# Side-chain changes in a minibinder against an Eggerthellaceae response regulator

The target, a response regulator from Eggerthellaceae: MIKPIVVDDERIALESLAKKLARIDGVEAPELFETAAEACAFLEGAAADIAFLDISLRDSDGLELAERVRELCPGCAVVFVTGYADYAVDAFRIHADGYVLKPVSVEDLEREIAHARERRAPAERALVRVQTFGGFEVYAGDVPVHFKRSKSKELFAFLVDRRGAGASNVQIARALWDNVYYDVSHQKMLQTIIADMMKALREVGAEQTVVRRRNHLSVRSSMIECDYYRLLEGDSALKGVPLGPYLPDYAWASKTAAALERAR

The starting binder, 87 residues long: MSEIYEKMLELLREDAEVLEAEEEDGSGRFSLEYNGERFVLHWSVLEDEEEYIFIFLVNTDSEEINAFLDRFYEELQEAAREIFRRR

Folding the sequences together gives this model.
Amino acid sequence: MIKPIVVDDERIALESLAKKLARIDGVEAPELFETAAEACAFLEGAAADIAFLDISLRDSDGLELAERVRELCPGCAVVFVTGYADYAVDAFRIHADGYVLKPVSVEDLEREIAHARERRAPAERALVRVQTFGGFEVYAGDVPVHFKRSKSKELFAFLVDRRGAGASNVQIARALWDNVYYDVSHQKMLQTIIADMMKALREVGAEQTVVRRRNHLSVRSSMIECDYYRLLEGDSALKGVPLGPYLPDYAWASKTAAALERAR
Amino acid sequence: MSEIYEKMLELLREDAEVLEAEEEDGSGRFSLEYNGERFVLHWSVLEDEEEYIFIFLVNTDSEEINAFLDRFYEELQEAAREIFRRR
């Protein structure tokens, strides 16, 4: 059902991840590749739903491989797997649909598989309409959604940019407070902006657009009508239309914006 | 202590031992033991007009403990919605 591929230059890592994937319902046995070249050759003749890419491949740039996977297989979710937990790895995550730290757990894989499935699900009735080009705005019908705090609006924008993949509390804090060390005080600040965001969405009946887990927030992209998502899906109504800059107020969106400029 | 605080303890005690518990103004920490492994769970509860917002920080990378805490969180969310409806 879900067709995974795994790319890692260590055979033991490939087999370990395949064994863990086998424990997840609705997941086919993965295709395993030791090199980027082998994975790309496979994708020229076949499709995959999700690609787990080790960021530390000996012979390729992880960003370059991710870009090639998206070119060869536009519907394939890209998830980086790494042993690094520092800020440099967060830059790679902006260009991927997900990110998993080693050692990889079955729960990590289940989460990433679930997000990939949501992208493939039939569209649900949208609860909000979101504009990302020319500025970030959220509407319920014709009514603008009011976020009391600018950081709460920014949080929602960040989750929208992630397209349902979501982010951990640490990743959210790093995006919103740029290079800030995450501790108990940052937890309380995040708690406050989450509460304000949920209040804003609840007031328009849209709180179900956000999924909260203990250490993870995401949006249900199927409940969001979004100009960015429509562009990625190849909506012909957007072809040739001047769209304006992507999320121009948010520094963390710059890599998505650059990728979208190249694709126009 | 609030009804939410007591529910957190109740749910944690289903599978773990609470060794120490500290609380101040809707936040605190629990020292816990799960399957023979000890860890600290920092917690905070914010009550707004329509729900409780929980946030947690744990000092371990154990897959088993994090899976336990994920189940705890899901159960707590469900219980918290019930508690809030009664008010």

The site had a helical face bearing target residues Gln187, Lys188, Gln191, Ala195, Lys199 and Arg202, and beside it a strand and loop bearing Arg212, Arg213 and Arg214. Binder strands 3 and 4 lay against the helical face, with the acidic run from Asp48 to Glu51 near Lys199, Arg202 and Arg212. Binder helix 2 met Arg213 and Arg214.

All structures and outcomes here were computed, and none was confirmed by experiment. Each design was made from, and compared with, the baseline, meaning the best binder up to that point. Changes always refer to binder residues.

## Design 1: Ser27Glu/Leu46Tyr

With Ser27Glu/Leu46Tyr, the complex was predicted to be far less stable. Ser27, on strand 2, had hydrogen-bonded to target Lys188, and Leu46, on strand 3, had packed against target Gln191. A glutamate might in principle pair with the lysine, but both replacements added bulk, and the variant could not be placed reliably on the target. Neither change could be blamed individually, and the starting binder remained the baseline.

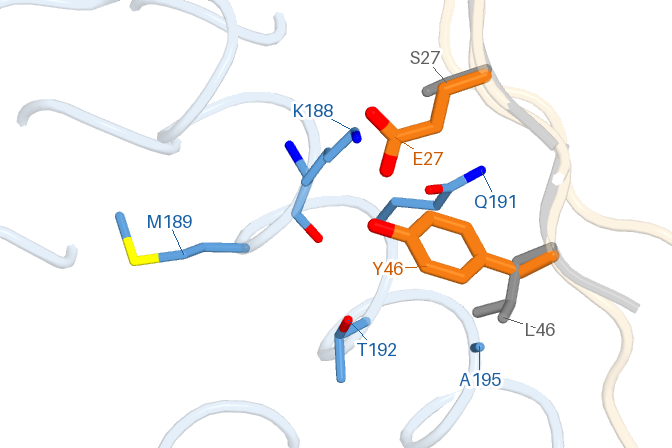
Ser27Glu/Leu46Tyr laid onto the earlier pose near target Lys188 and Gln191, with old side chains in gray, new ones in orange and target residues in blue. Only one of the repeated predictions is pictured each time, with dashes for its possible hydrogen bonds; the text counts only contacts that most of the models share.

## Design 2: Phe56Leu/Glu74Thr

When Phe56Leu/Glu74Thr was applied, predicted binding went down sharply. Phe56, on strand 4, had rested against target Arg214, whereas Glu74, on helix 2, had only grazed Arg212 and Arg213. No dependable pose emerged. An aromatic ring offers arginine a flat surface that leucine lacks, which made Phe56Leu a plausible but unproven cause. Both changes were discarded.

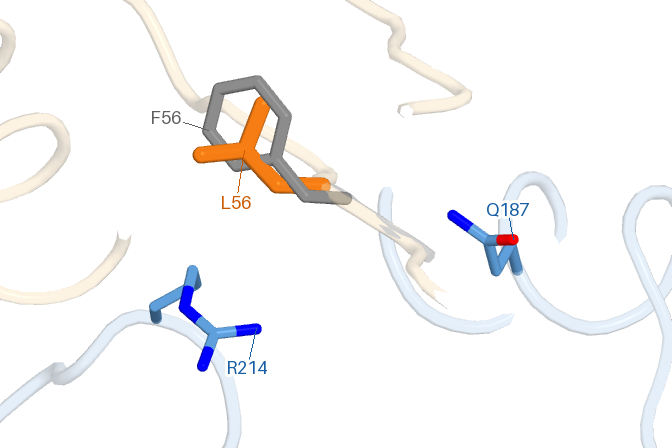
Phe56Leu laid onto the earlier pose, with target Gln187 and Arg214.

## Design 3: Asn66Trp/Tyr73Trp

Asn66Trp/Tyr73Trp was computed to be strongly unfavorable. On helix 2, Asn66 had made hydrogen bonds to target Arg214, one involving backbone, and Tyr73 had packed against Arg213 and Arg214. The variant's position on the target was uncertain. Tryptophan can stack on arginine, but two such large rings may have crowded this region, and the asparagine amide was gone. The baseline stood.

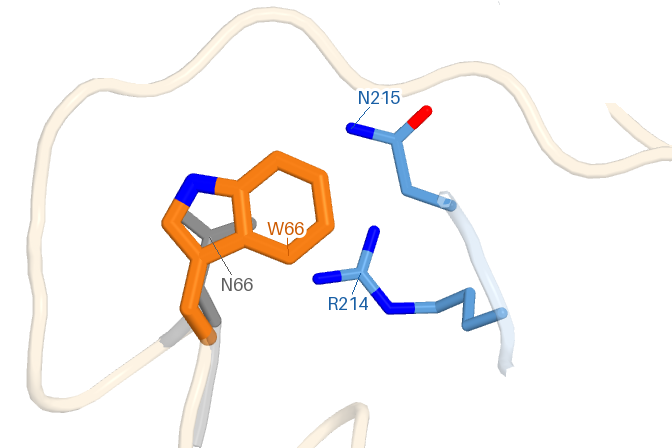
Asn66Trp laid onto the earlier pose, with target Arg214 and Asn215.

## Design 4: Leu46Phe/Glu50Arg

The modelled interaction between the target and the Leu46Phe/Glu50Arg variant suffered greatly. Leu46 had lain against target Gln191, and Glu50, in the loop joining strands 3 and 4, had packed and formed a salt bridge with target Arg202. No convincing complex was obtained. Repulsion between the new arginine and Arg202 was a reasonable explanation, although the larger ring at 46 might have contributed. Neither change was kept.

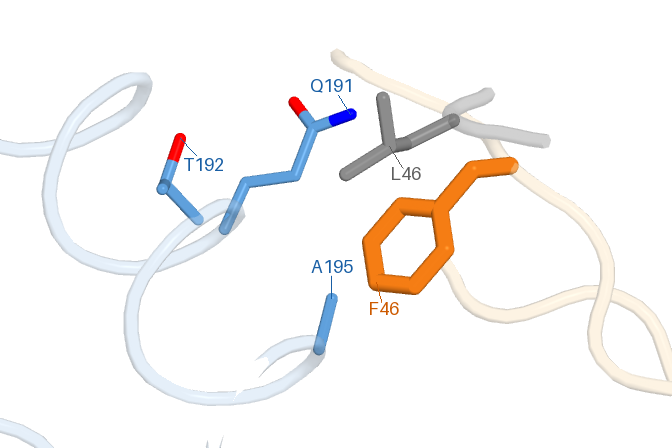
Leu46Phe with target Gln191, Thr192 and Ala195.

## Design 5: Asp48Lys

The Asp48Lys change was predicted to hurt binding severely. Asp48, on strand 3, had formed a salt bridge with target Arg202, and the lysine variant had no well-defined pose. Here a single change was responsible. It probably placed a positive charge too near target Lys199 and Arg202, turning attraction into repulsion. Asp48 was retained.

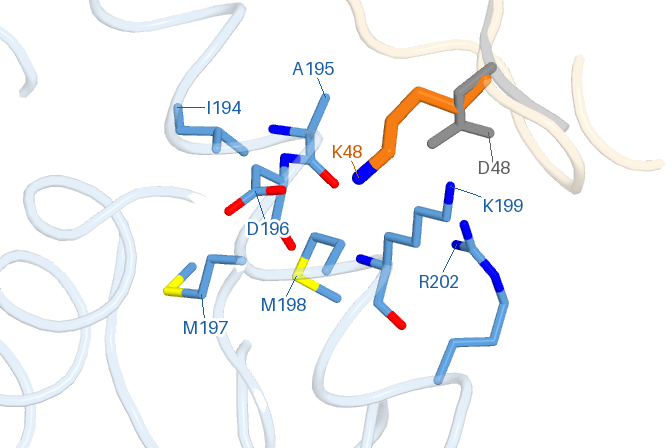
Asp48Lys laid onto the earlier pose, with target Ala195, Lys199 and Arg202 among the residues drawn.

## Design 6: Val45Ala/Glu49Asp

With Val45Ala/Glu49Asp, the complex was predicted to be more stable. Position 45, on strand 3, made only marginal contact with target Gln191 before and after. In the loop, Glu49 had formed a salt bridge with target Lys199, which the shorter aspartate scarcely reached in this model. Elsewhere, binder Ile53 gained packing against target Ile194, while binder Ile55 lost it against Leu190.

These contacts did not readily explain the gain, although the altered packing suggested that strand 4 had settled a little differently. Both changes entered the baseline, with their separate contributions unknown.

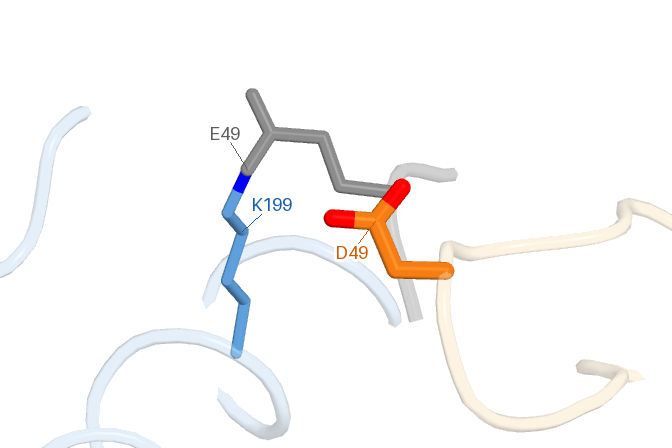
Glu49Asp with target Lys199.

## Design 7: Glu51Asp

When Glu51Asp was applied, predicted binding went up. Glu51, on strand 4, had formed salt bridges with target Arg202 and Arg212, and aspartate preserved both, despite lying close to the like charge of target Glu207. Binder Phe56 gained a backbone hydrogen bond to target Asn215, while binder Asp48 gave up its bridge to Arg202.

Aspartate carries the same charge on a side chain one carbon shorter, so it may have let the strand sit more snugly while still pairing with both arginines. This design became the baseline. In its model, Asp48 packed against target Ala195 and Asp49 reached Lys199 with a salt bridge.

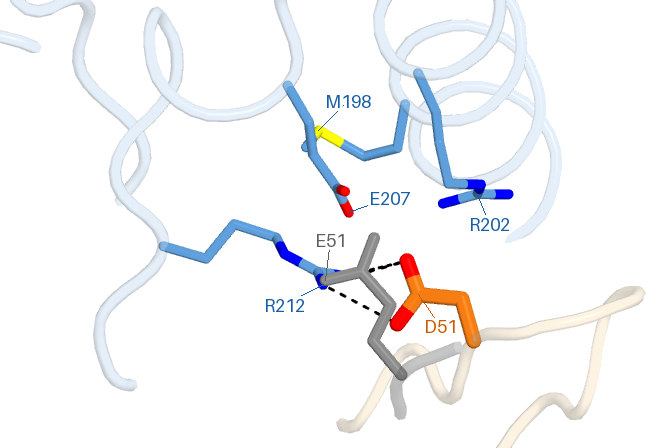
Glu51Asp with target Met198, Arg202, Glu207 and Arg212.

## Design 8: Leu46Phe/Ile55Glu

Leu46Phe/Ile55Glu was computed to be unfavorable. Phe46 extended the leucine's packing from target Gln191 to Thr192 and Ala195. On strand 4, Ile55 had packed against target Gln187 and Gln191, whereas Glu55 hydrogen-bonded to Asn169 and Tyr182 and packed against Tyr182 and Gln187. Binder Asp48 lost its contact with Ala195.

The added contacts thus brought no net benefit, possibly because stripping water from a carboxylate cost more than its hydrogen bonds repaid. Phe46 was compatible with a defined pose here, but its own effect remained unresolved. The baseline was unchanged.

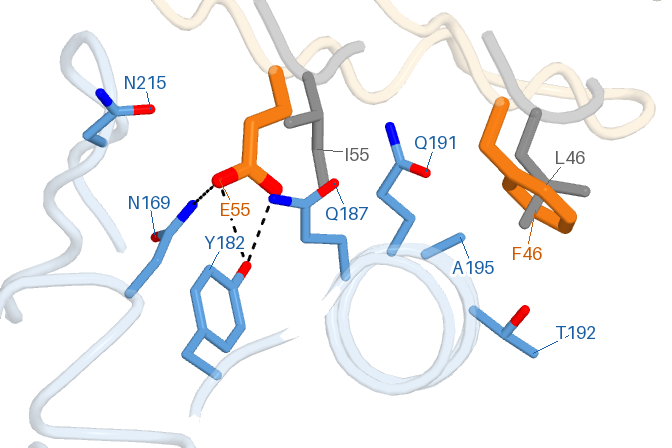
Leu46Phe/Ile55Glu with target Asn169, Tyr182, Gln187, Gln191, Thr192 and Ala195.

## Design 9: Glu50Ile/Tyr52Gly

The modelled interaction with the Glu50Ile/Tyr52Gly variant suffered. Glu50 had only brushed target Arg202 in the baseline, and isoleucine packed against it. Position 52, on strand 4, kept its backbone hydrogen bond to target Arg212, a bond that needs no side chain. Binder Leu46 gained contact with Thr192 and Asp51 no longer lay close to Glu207, but the Asp48 packing and the Asp49 salt bridge to Lys199 disappeared.

A flexible glycine may have loosened the strand, or the less acidic loop may have suited the basic patch less well. Both changes were dropped.

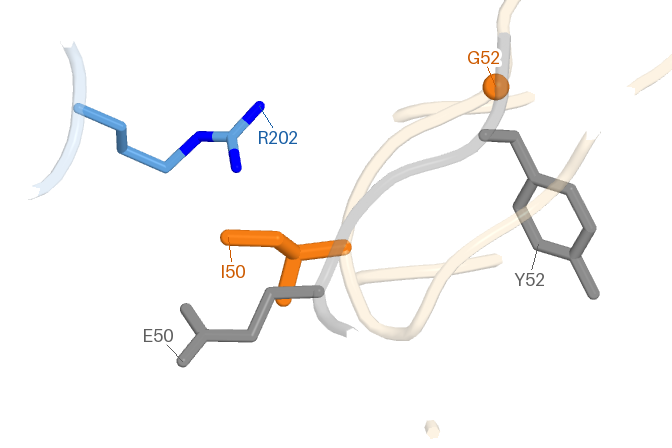
Glu50Ile/Tyr52Gly with target Arg202.

## Design 10: Ser44Gly/Tyr52Phe

The Ser44Gly/Tyr52Phe changes were predicted to hurt binding greatly. Ser44, on strand 3, had held target Gln191 through backbone and side-chain hydrogen bonds, whereas glycine made only slight contact with Gln187 and Gln191. Phe52 kept the backbone bond to target Arg212. Binder Asp48 traded its Ala195 packing for a bridge to Arg202, and Phe56 lost its bond to Asn215.

The missing bonds to Gln191 pointed to Ser44Gly as the likelier cause, although it was not tested alone. The baseline was retained.

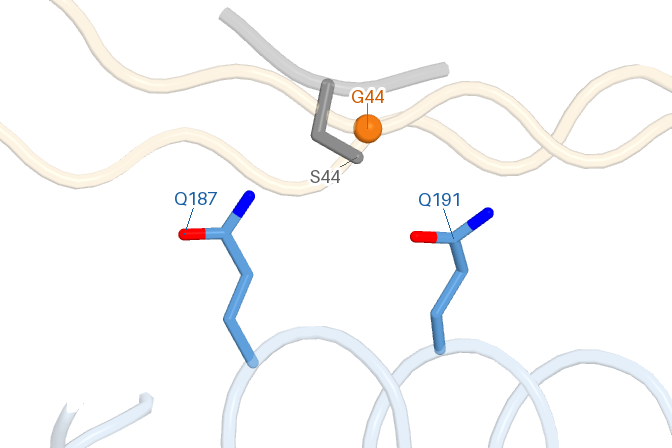
Ser44Gly with target Gln187 and Gln191.

## Design 11: Tyr52Asp/Leu69Ile

With Tyr52Asp/Leu69Ile, the complex was predicted to be much less stable. Tyr52 had supplied the backbone bond to target Arg212, and Leu69, on helix 2, had packed against target Arg214. The variant could not be positioned with any certainty, even though an acid had been added near arginines. Aspartate is a poor strand former and isoleucine branches closer to the backbone than leucine, so either might have disturbed the local shape. Neither was carried forward.

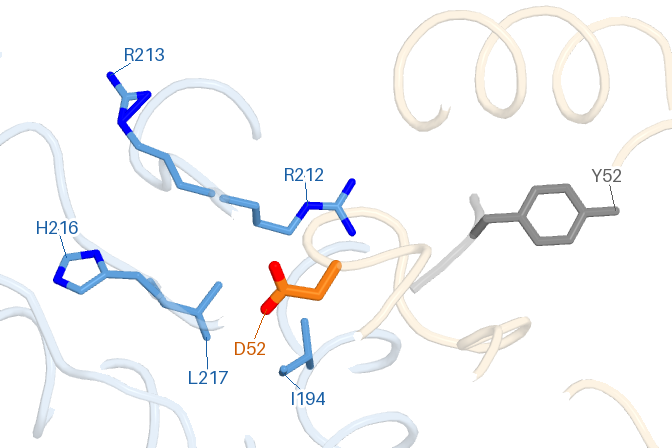
Tyr52Asp laid onto the earlier pose, with target Ile194, Arg212 and Arg213 among the residues drawn.

## Design 12: Phe56Leu/Leu69Phe

When Phe56Leu/Leu69Phe was applied, predicted binding fell steeply. Both original residues had packed against target Arg214, and Phe56 had also made the backbone bond to Asn215. After the exchange, neither position kept a consistent contact with the target, the binder shifted, and its Asp49 lost the bridge to Lys199.

The amino acid composition was identical, so the placement of the ring and the leucine evidently mattered. The result agreed with design 2, though Phe56Leu again had a partner. The baseline stood.

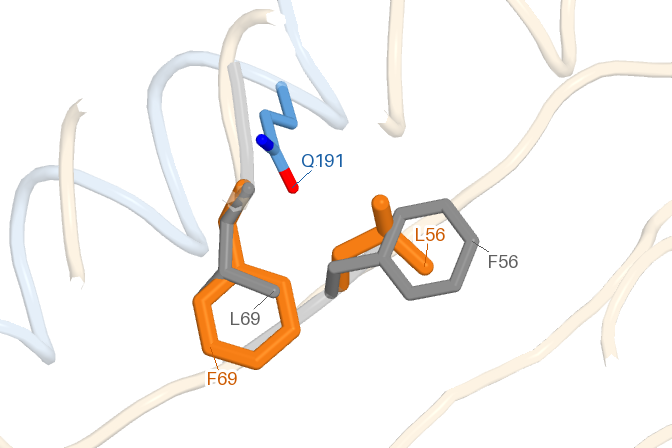
Phe56Leu/Leu69Phe, with the old binder laid onto the new pose and target Gln191 drawn.

## Design 13: Asp51Tyr/Ile53Tyr

Asp51Tyr/Ile53Tyr was computed to be highly unfavorable. Tyr51 merely packed against target Arg202, where aspartate had bridged Arg202 and Arg212. Ile53, on strand 4, had packed against target Gln191, Ile194 and Ala195. Tyr53 kept the backbone bond to Gln191 and the packing on Ile194 and Ala195, reached Met198 and Arg212, and hydrogen-bonded to Arg202. Binder Ile55 and Leu57 gained contacts with Gln187 and Tyr182, respectively, while Asp48 lost Ala195 and Phe56 lost Asn215.

The wider contact probably could not replace two salt bridges, although the bulk of Tyr53 may also have displaced the strand. Both changes were rejected.

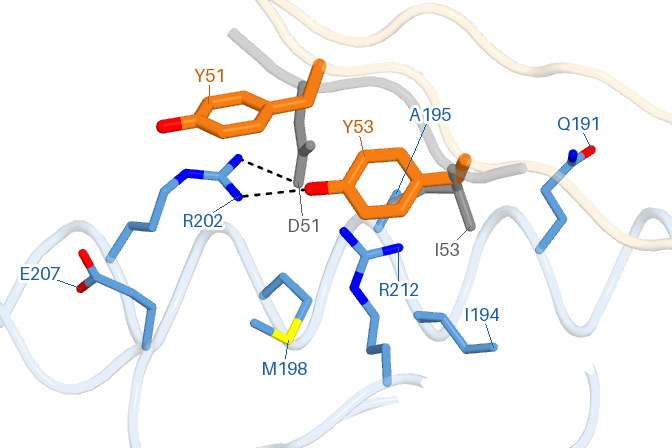
Asp51Tyr/Ile53Tyr with target Gln191, Ile194, Ala195, Met198, Arg202, Glu207 and Arg212.

## Design 14: Phe54Met

The modelled interaction with the Phe54Met variant suffered badly. Phe54, on strand 4, had hardly touched target Gln191, whereas methionine packed against Gln187 and Gln191, and binder His42 gained contact with target Val184. However, three interactions elsewhere were lost: binder Asp48 with Ala195, Asp51 with Arg202, and Phe56 with Asn215.

A residue with little direct contact could therefore still matter, perhaps because the rigid ring helped hold strand 4 in position. Phe54 was retained.

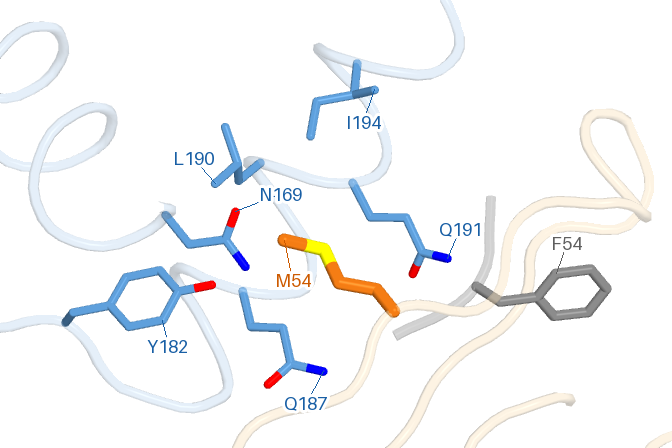
Phe54Met with target Gln187, Leu190, Gln191 and Ile194 among the residues drawn.

## Design 15: Asn66Thr

The Asn66Thr change was predicted to hurt binding severely. The hydrogen bonds from Asn66 to target Arg214 gave way to a glancing contact. Far from helix 2, binder Asp49 and Asp51 lost their bridges to target Lys199 and Arg202, while Asp48 exchanged Ala195 packing for a bridge to Arg202.

Threonine is polar, but it lacks the reach and geometry of the amide. Together with design 3, this suggested that Asn66 helped anchor the whole binder. The change was not kept.

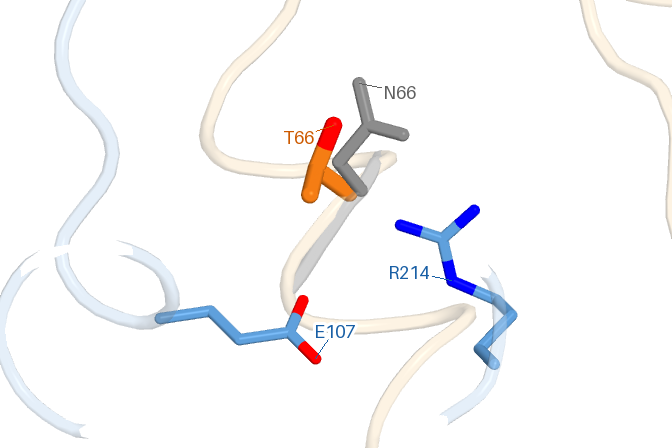
Asn66Thr, with the old binder laid onto the new pose and target Glu107 and Arg214 drawn.

## The resulting binder

The best binder was design 7, carrying Val45Ala/Glu49Asp/Glu51Asp. It was predicted to bind far better than the starting binder, and its interface was modelled with confidence.

Its sequence: MSEIYEKMLELLREDAEVLEAEEEDGSGRFSLEYNGERFVLHWSALEDDEDYIFIFLVNTDSEEINAFLDRFYEELQEAAREIFRRR

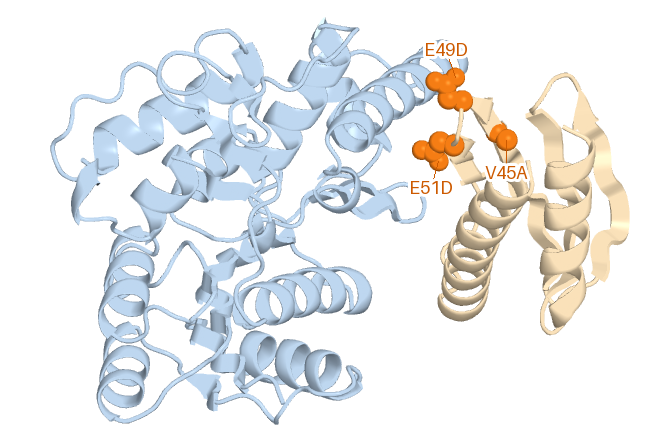
The whole final complex, with the target in pale blue, the binder in pale orange and the side chains that differ from the start as orange spheres.

## What the predictions favored

At the target's basic patch of Lys199, Arg202 and Arg212, the predictions favored short acidic side chains. The clearest case was binder Asp51, which bridged both arginines, while Asp49 paired with Lys199. Positive charge was disfavored at 48, and possibly at 50.

Along the helical face, the favored arrangement was a small hydrogen-bonding Ser44 at target Gln191, with aliphatic Leu46, Ile53 and Ile55 packing on and around it. Backbone bonds from binder positions 52, 53 and 56 secured strand 4, and Phe54 appeared to support it.

Around target Arg214, the preferred binder offered the amide of Asn66, the charge of Asp70 and packing from Phe56, Leu69 and Tyr73. Binder Glu63 added a salt bridge to target Arg23.

The predictions argued against replacing Phe54 with methionine or Asn66 with threonine. On the weaker evidence of paired changes, they also discouraged glycine in the contact strands, larger aromatics at the interface, an acid at 52 or 55, and leucine at 56. Extra local contacts were a poor guide to predicted binding when they came at the expense of the existing salt bridges and hydrogen bonds.